# Minibinder design review: an Imm-5-like domain-containing protein

The target was an Imm-5-like domain-containing protein from Erysipelotrichaceae.

Target sequence: MAKLRKMLGDVNGQECMDMMHLIDTQSKETLAAWALSYVKEYYTKIYTSSCLNETMNMVKCCLEKEITVKELKPYLKTARDDVKTINDPVDVAASRAIATACAILQTPSNALGFLFYGAAATAYHEAGTEAEQAVYEEYGRNEFCRAYRSLKQVAIENEEHPVNIKWRC

Starting binder sequence: MSTKEQIYNVLKKFLKEHLGEDIEEEDYTLSQLQIMLVMAPEYAIDEGTKEFLKEALEEQGIDSKEVFGE

The predicted pose of the binder on its target:
């Protein structure tokens, strides 16, 4: 049996490139707020935990200026470490997607990165873990399309402080 | 050695050392390893971690200035 990949999606695909271009127009705060809402809508229904829920709450507090990014960092670390206790590969993918999204204020490129884990979680949850690779590739394209439409609806025209990410890879 | 293998070797060392995470090359595509490499510098928030990543990149012949956006 082929081993399941930890991520789905193609960085060189049009869907990912469109997402990169849209992300580049937005501030890290807009991206973090968008991604928090996005994981709550699409990934927490696949898997979540008290650890992840607390981390998402702390991201919200950080966006509301109740805590600093420095104060957020221990929660981000705990969320990443907690993944090691999960055995189900679908739950691992969803957990990594949520934890990665929660770190956007620290790591703005995570605004693209979490979607690779989320695409895997969605594909395996909806199509199972024994589907053909072409099915998973289609789920990957569809997830980035869904994310693009979602971000586009809340994107701010002429953001004052857009991110400056080097997408060289 | 392939570009995929070079990037994998950097990420294997970095993620193990600084996040305690073990990864396997076959779990990822080249494009996925590339995005992981884009994310790596922002985890390197202190000078020691940054220097470790730079040395790992240089061992694989990858230009660290390109990765750090310098």
């Amino acid at each position: 049996m082929a081993k399941l990949r930890k991520m789905l999606g193609d960085v060189n695909g049009q869907e990912c490139m469109d997402m990169m271009h849209l992300i580049d127009t937005q501030s890290k705060e807009t991206l973090a707020a968008w991604a928090l809402s996005y994981v709550k809508e699409y990934y927490t229904k696949i898997y979540t935990s008290s650890c992840l829920n607390e981390t998402m709450n702390m991201v919200k507090c950080c966006l509301e200026k109740e805590i600093t990014v420095k104060e957020l960092k221990p929660y981000l670390k705990t969320a990443r470490d907690d993944v090691k206790t999960i055995n189900d590969p679908v739950d691992v993918a969803a957990s990594r997607a949520i934890a990665t999204a929660c770190a956007i204020l620290q790591t703005p490129s995570n605004a693209l990165g979490f979607l690779f884990y989320g695409a895997a979680a969605t594909a395996y949850h909806e199509a199972g873990t024994e589907a053909e690779q072409a099915v998973y590739e289609e789920y990957g394209r569809n997830e980035f399309c869904r994310a693009y439409r979602s971000l586009k609806q809340v994107a701010i025209e002429n953001e004052e402080h857009p991110v400056n990410i080097k997408w060289r890879c | 050695m392939s570009t995929k293998e070079q990037i994998y070797n950097v990420l294997k060392k970095f993620l193990k050392e600084h996040l305690g995470e073990d990864i396997e090359e076959e779990d990822y595509t080249l494009s996925q390893l590339q995005i992981m490499l884009v994310m790596a510098p922002e985890y390197a928030i202190d000078e020691g971690t940054k220097e470790f990543l730079k040395e790992a990149l240089e061992e694989q012949g990858i230009d660290s200035k390109e990765v750090f956006g310098e």

All structures and binding outcomes described here were computed rather than measured.

## 1. Position 27

With asparagine in place of the binder's Asp27, predicted binding was weaker than for the reference (the best design so far, here the starting one). In its loop, Asp27 had rested against the target's Lys3 and Lys6 and formed a salt bridge with Lys3. The variant could not be placed reliably, but asparagine is similar in size and neutral, so the lost charge was a likely cause.

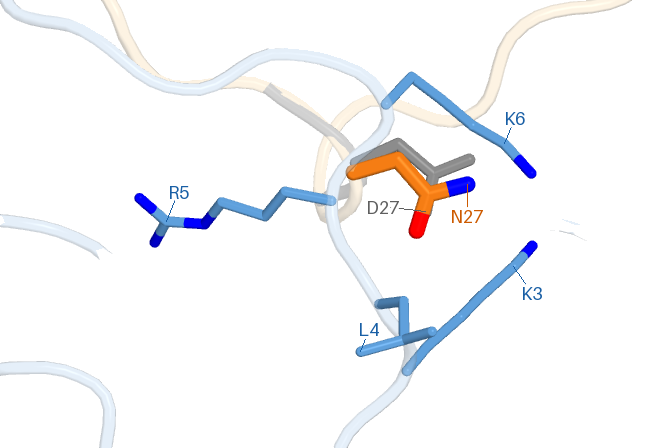
Asparagine in place of Asp27, overlaid on the reference pose near target Lys3 and Lys6, with the old side chain gray, the new one orange and target residues blue. Only one of the repeated predictions is pictured each time, with dashes for its possible hydrogen bonds; the text follows the consensus of the predictions, so the two can differ.

## 2. Positions 31 and 67

Lysine in place of Ser31 and tyrosine in place of Val67 weakened predicted binding. Ser31, in helix 2, had touched the target's Val11, and Val67, in helix 4, its Arg168. Either larger side chain might have crowded its site, though no dependable pose emerged to show this.

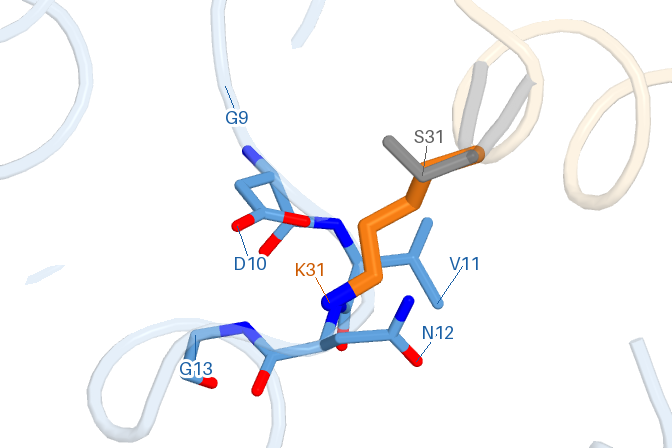
Lysine in place of Ser31, overlaid on the reference pose near target Asp10, Val11 and Asn12.

## 3. Positions 39 and 42

Phenylalanine in place of Met39, with isoleucine in place of Glu42, gave weaker predicted binding and an uncertain pose. These helix 2 residues had met the target's Gly113 and Thr107, respectively. A rigid ring may have fitted less well than flexible methionine, or position 42 may have needed a polar group.

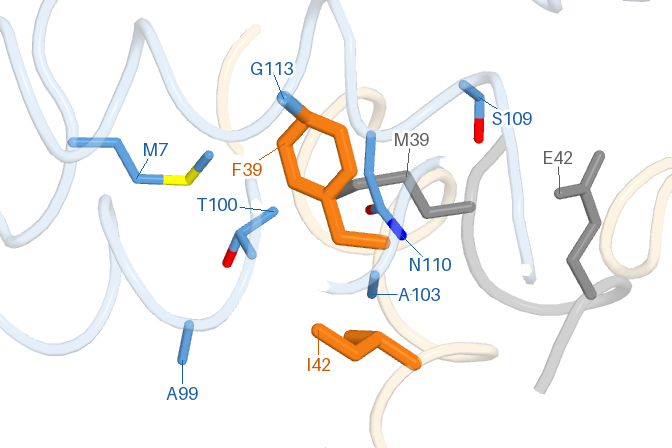
Phenylalanine in place of Met39 and isoleucine in place of Glu42, with target Ser109, Asn110 and Gly113.

## 4. Positions 32 and 35

This design had asparagine in place of Gln32 and glycine in place of Ile35, and its predicted binding was weaker. Gln32 had hydrogen-bonded to the target backbone at Met7 and Gly9, while Ile35 covered the target's hydrophobic Val11, Leu112, Phe116 and Trp167. The new pose was unresolved, but glycine would leave that patch unfilled and could loosen helix 2.

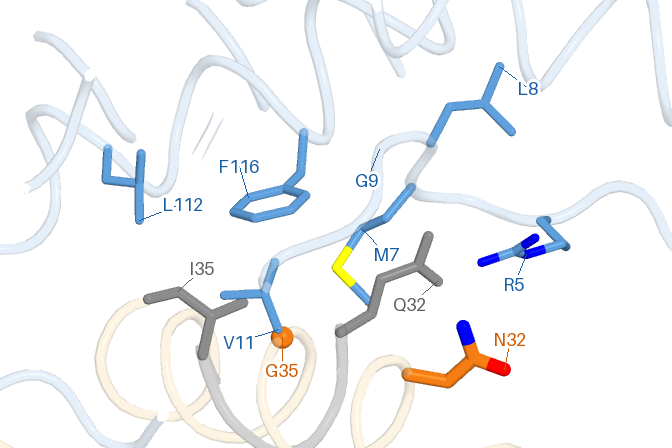
Asparagine in place of Gln32 and glycine in place of Ile35, with target Met7, Val11, Leu112 and Phe116.

## 5. Positions 28 and 32

Phenylalanine in place of both Tyr28 and Gln32 led to weaker predicted binding, without a trustworthy pose. Loop residue Tyr28 had lain against the target's Lys6 and Met7. The design gave up its hydroxyl and put a bulky ring where Gln32 approached the target backbone; either could have been costly.

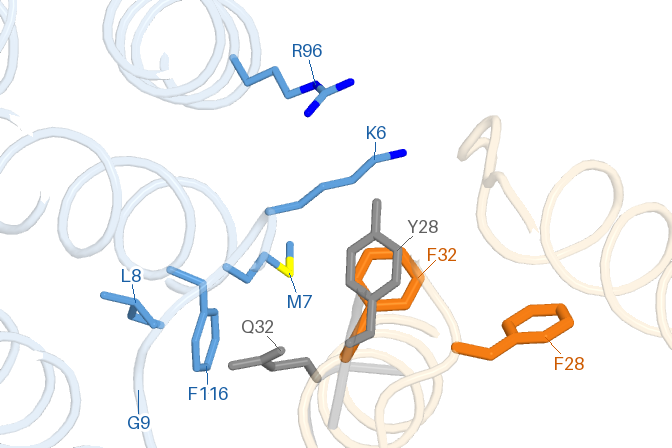
Phenylalanine in place of Tyr28 and Gln32, with target Lys6, Met7 and Gly9.

## 6. Position 32

Asparagine in place of Gln32, alone, made predicted binding much stronger, and this design became the reference. Asn32 still touched the target's Met7 but lacked the hydrogen bonds to its backbone, so the contacts did not explain the gain. Perhaps the shorter amide let helix 2 settle more comfortably. The result also implicated Gly35 in the loss in design 4.

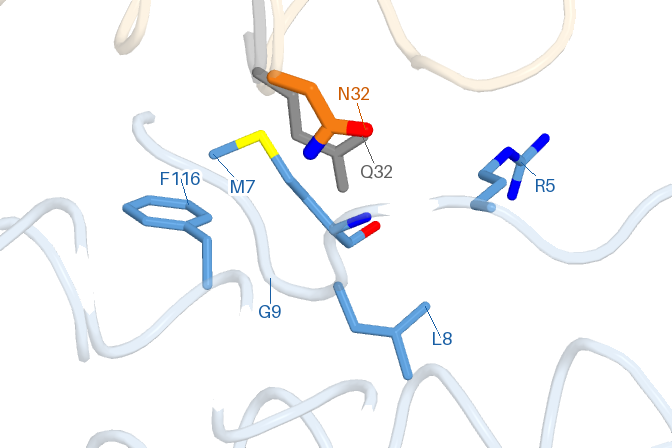
Asparagine in place of Gln32, with target Met7, Gly9 and Phe116.

## 7. Positions 46 and 66

With glutamate in place of Asp46 and lysine in place of Glu66, predicted binding was much weaker and the pose indeterminate. Asp46, in helix 2, had no consistent target contact, and Glu66, in helix 4, only grazed the target's Arg168. Reversing the charge near that arginine might have been unfavorable in this background.

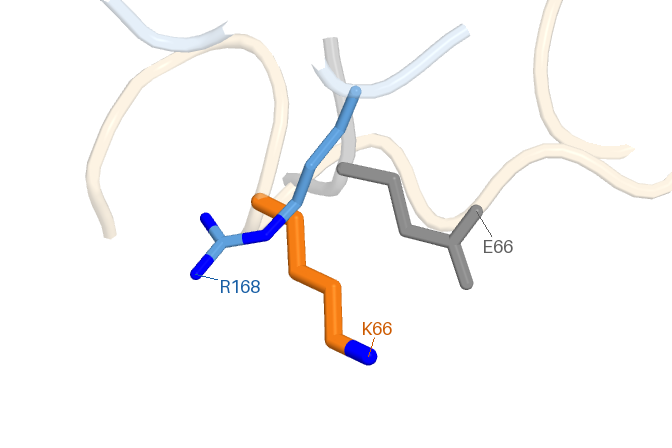
Lysine in place of Glu66, overlaid on the reference pose near target Arg168.

## 8. Positions 19 and 66

Phenylalanine in place of Leu19, paired with lysine in place of Glu66, left predicted binding far weaker. Leu19, in helix 1, had leaned on the target's Arg80 and hydrogen-bonded through its own backbone to the target's Lys84. No reliable pose was found, but suspicion fell on Lys66, which design 7 shared.

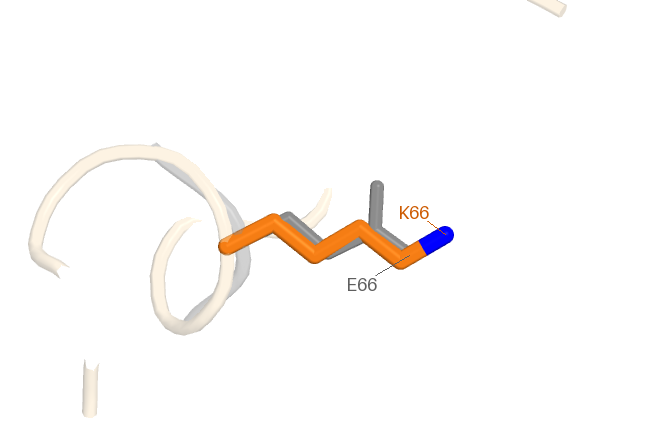
Lysine in place of Glu66, overlaid on the reference pose, with no target residue near enough to draw.

## 9. Positions 6 and 19

Arginine in place of Gln6 and phenylalanine in place of Leu19 strengthened predicted binding, and both were carried forward. Binder position 6, in helix 1, had no lasting target contact before or after. Phe19 kept the contacts with target Arg80 and Lys84, while the binder's Gln34 lost touch with target Cys169. An aromatic ring can stack favorably against arginine, but neither mutation was tested alone.

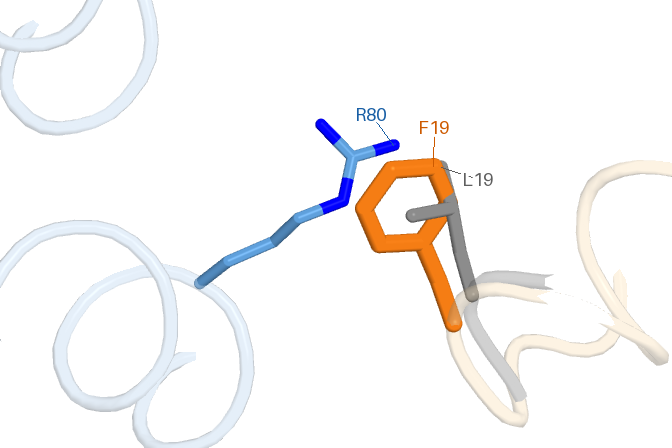
Phenylalanine in place of Leu19, with target Arg80.

## 10. Positions 46 and 66

Glutamate in place of Asp46 and lysine in place of Glu66, tried on the new reference, made predicted binding much weaker. Asp46 still lacked a regular partner, while the backbone of Glu66 now hydrogen-bonded to the target's Arg168. The variant's placement was again uncertain, so Arg6 and Phe19 had not made this pair tolerable.

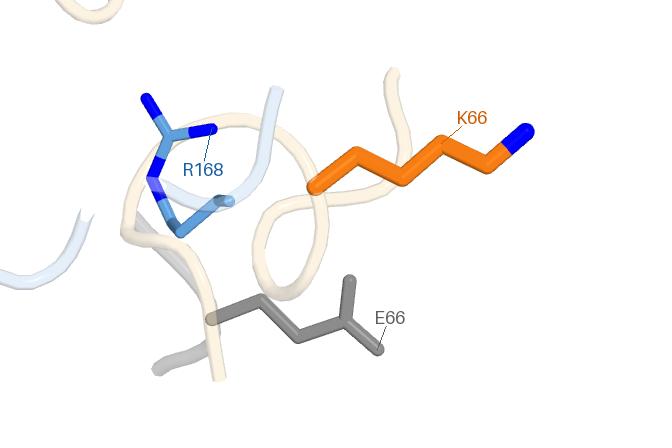
Lysine in place of Glu66, overlaid on the reference pose beside target Arg168.

## 11. Positions 21 and 35

For glycine in place of Glu21 and valine in place of Ile35, predicted binding was far weaker, with no credible pose. Loop residue Glu21 had formed salt bridges with the target's Arg80 and Arg96, and Ile35 had contacted its Val11 and Phe116. Glycine could form neither bridge, and valine offered less hydrophobic bulk; both may have contributed.

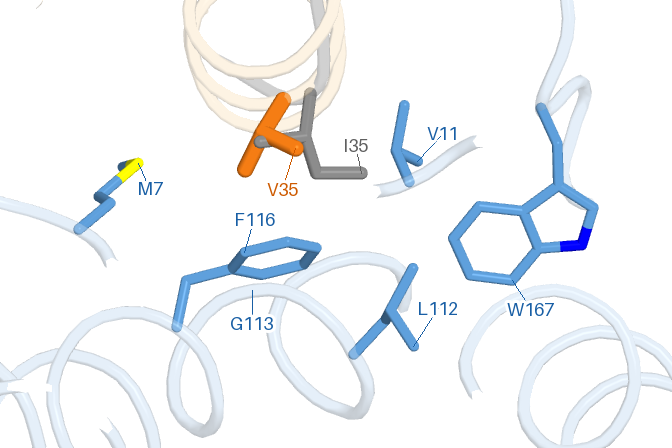
Valine in place of Ile35, with target Val11, Leu112, Phe116 and Trp167.

## 12. Positions 38 and 66

Alanine in place of Val38 and glutamine in place of Glu66 sharply weakened predicted binding and left the pose in doubt. Val38, in helix 2, had sat against the target's Trp167, which alanine would cover less well. Glutamine also removed a negative charge near the target's Arg168, and the two effects could not be separated.

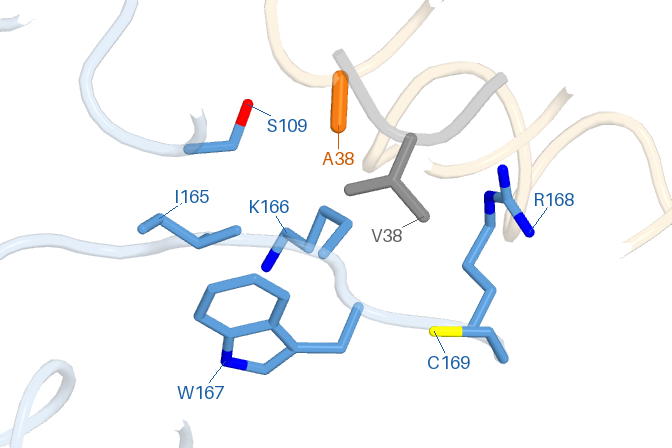
Alanine in place of Val38, overlaid on the reference pose near target Ile165, Trp167 and Cys169.

## 13. Position 66

Lysine in place of Glu66 was enough by itself to make predicted binding much weaker. The reference's hydrogen bond to target Arg168 came from the binder backbone, which lysine could also supply. Charge repulsion or a shift of helix 4 was therefore plausible, although the pose was too uncertain to tell.

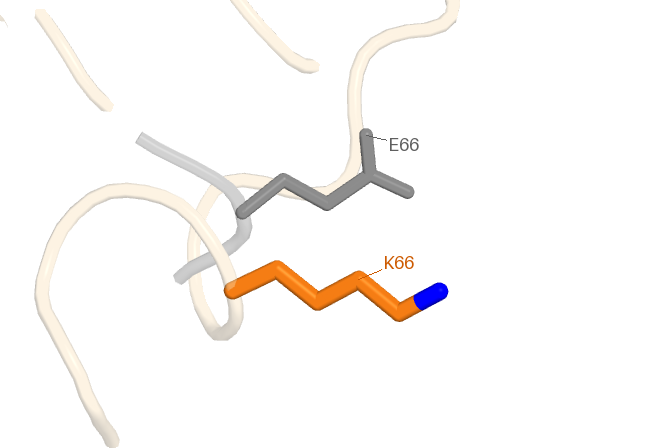
Lysine in place of Glu66, laid over the reference pose, with no target residue within drawing range.

## 14. Positions 41 and 66

With alanine in place of Pro41 and lysine in place of Glu66, predicted binding was much stronger, and this design became the reference. Position 41 had no persistent target contact in either form. Residue 66 lost its backbone hydrogen bond and only brushed the target's Arg168 and Cys169. Elsewhere, the binder's Glu26 gained a salt bridge with target Lys3, and its Tyr43 reached target Gln106.

Only Ala41 distinguished this design from design 13. Proline interrupts helical hydrogen bonding, so alanine may have regularized helix 2 and reseated the binder in a way that accommodated Lys66. Whether Lys66 then helped was unknown, since Ala41 was never tested without it.

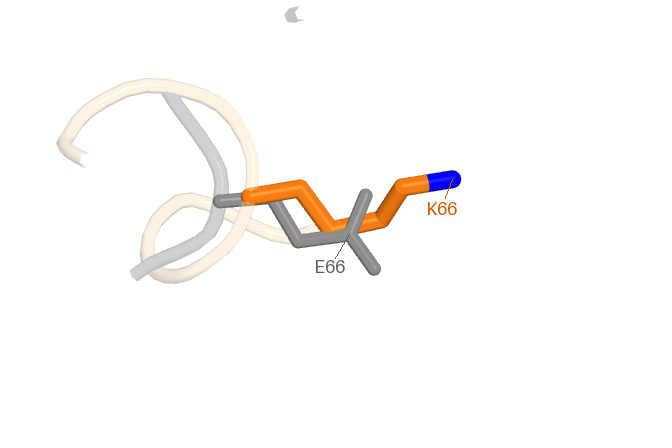
Lysine in place of Glu66, with no target residue close enough to appear.

## 15. Positions 6 and 42

Glutamine in place of Arg6 and aspartate in place of Glu42 left predicted binding essentially unchanged, and the reference stayed. Binder position 6 remained without a regular partner. Like glutamate, Asp42 touched the target's Thr107 and Ser109 and hydrogen-bonded to the latter's side chain and backbone, suggesting that either carboxylate served. The binder's Glu26 lost its bridge to target Lys3, and its Val67 left target Cys169, at no evident net cost.

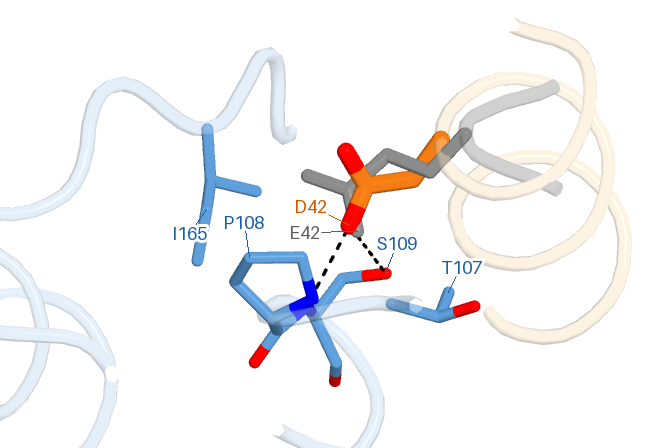
Aspartate in place of Glu42, with target Thr107, Pro108 and Ser109.

## 16. Positions 19 and 35

Valine in place of Phe19, together with glutamate in place of Ile35, gave far weaker predicted binding and no settled pose. Phe19 had lain against the target's Arg80, and Ile35 against its Leu112, Phe116 and Trp167. Burying a charge in that hydrophobic patch was probably costly, though the smaller side chain at 19 may also have mattered.

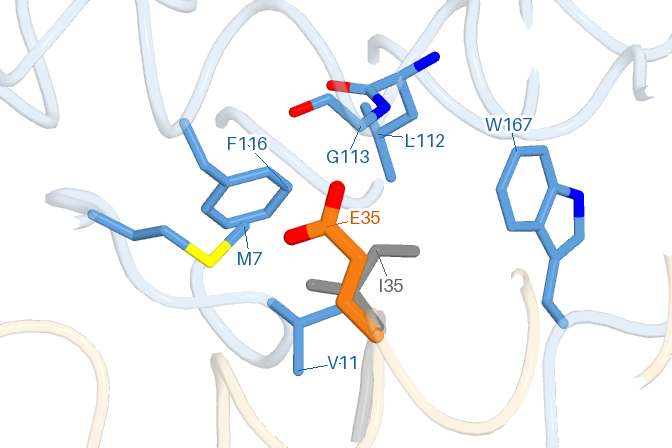
Glutamate in place of Ile35, overlaid on the reference pose near target Leu112, Phe116 and Trp167.

## 17. Positions 26 and 42

Methionine in place of Glu26 and histidine in place of Glu42 made predicted binding much weaker, with the pose unresolved. Methionine could not keep the loop's salt bridge to target Lys3, but design 15 had lost that bridge without apparent harm. The likelier problem was therefore histidine, which may not have reproduced the carboxylate's hydrogen bonds to target Ser109.

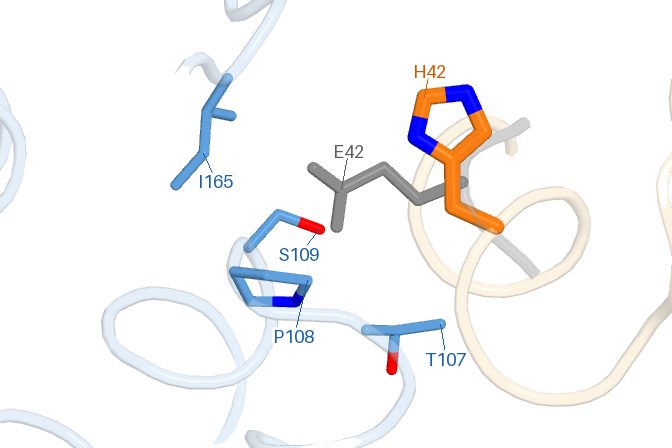
Histidine in place of Glu42, overlaid on the reference pose near target Thr107 and Ser109.

## The best design and what the target wants

Design 14 was the best overall. It carried Arg6, Phe19, Asn32, Ala41 and Lys66, and had a confidently modelled interface and much stronger predicted binding than the starting design.

Final binder sequence: MSTKERIYNVLKKFLKEHFGEDIEEEDYTLSNLQIMLVMAAEYAIDEGTKEFLKEALEEQGIDSKKVFGE

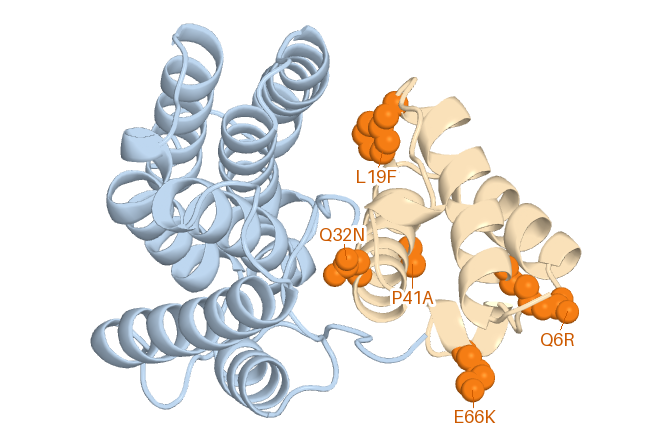
The final complex, with the target pale blue, the binder pale orange and side chains that differ from the start as orange spheres.

The predictions favored a hydrophobic face on binder helix 2: Ile35 against target Leu112, Phe116 and Trp167, Val38 against target Trp167 and Cys169, and Met39 over target Gly113. They preferred asparagine to glutamine at binder position 32, beside target Met7, and alanine to proline at 41, at least alongside Lys66. Either carboxylate appeared to suit position 42, facing target Ser109.

Around this core, the favored design matched acidic residues to the target's basic ones: Asp27 to target Lys3 and Lys6, Glu21 to target Arg80 and Arg96, and Asp46 and Glu47 to target Lys73. The binder's Phe19 and Tyr28 added aromatic contacts with target Arg80 and Met7, respectively.

The predictions argued most directly against neutralizing binder position 27, putting glycine at 35, or combining Lys66 with Pro41. On less certain evidence from paired mutations, they also disfavored valine or a charge at 35, a smaller residue at 38, added bulk at 31 or 32, and losing the carboxylate at 21 or 42.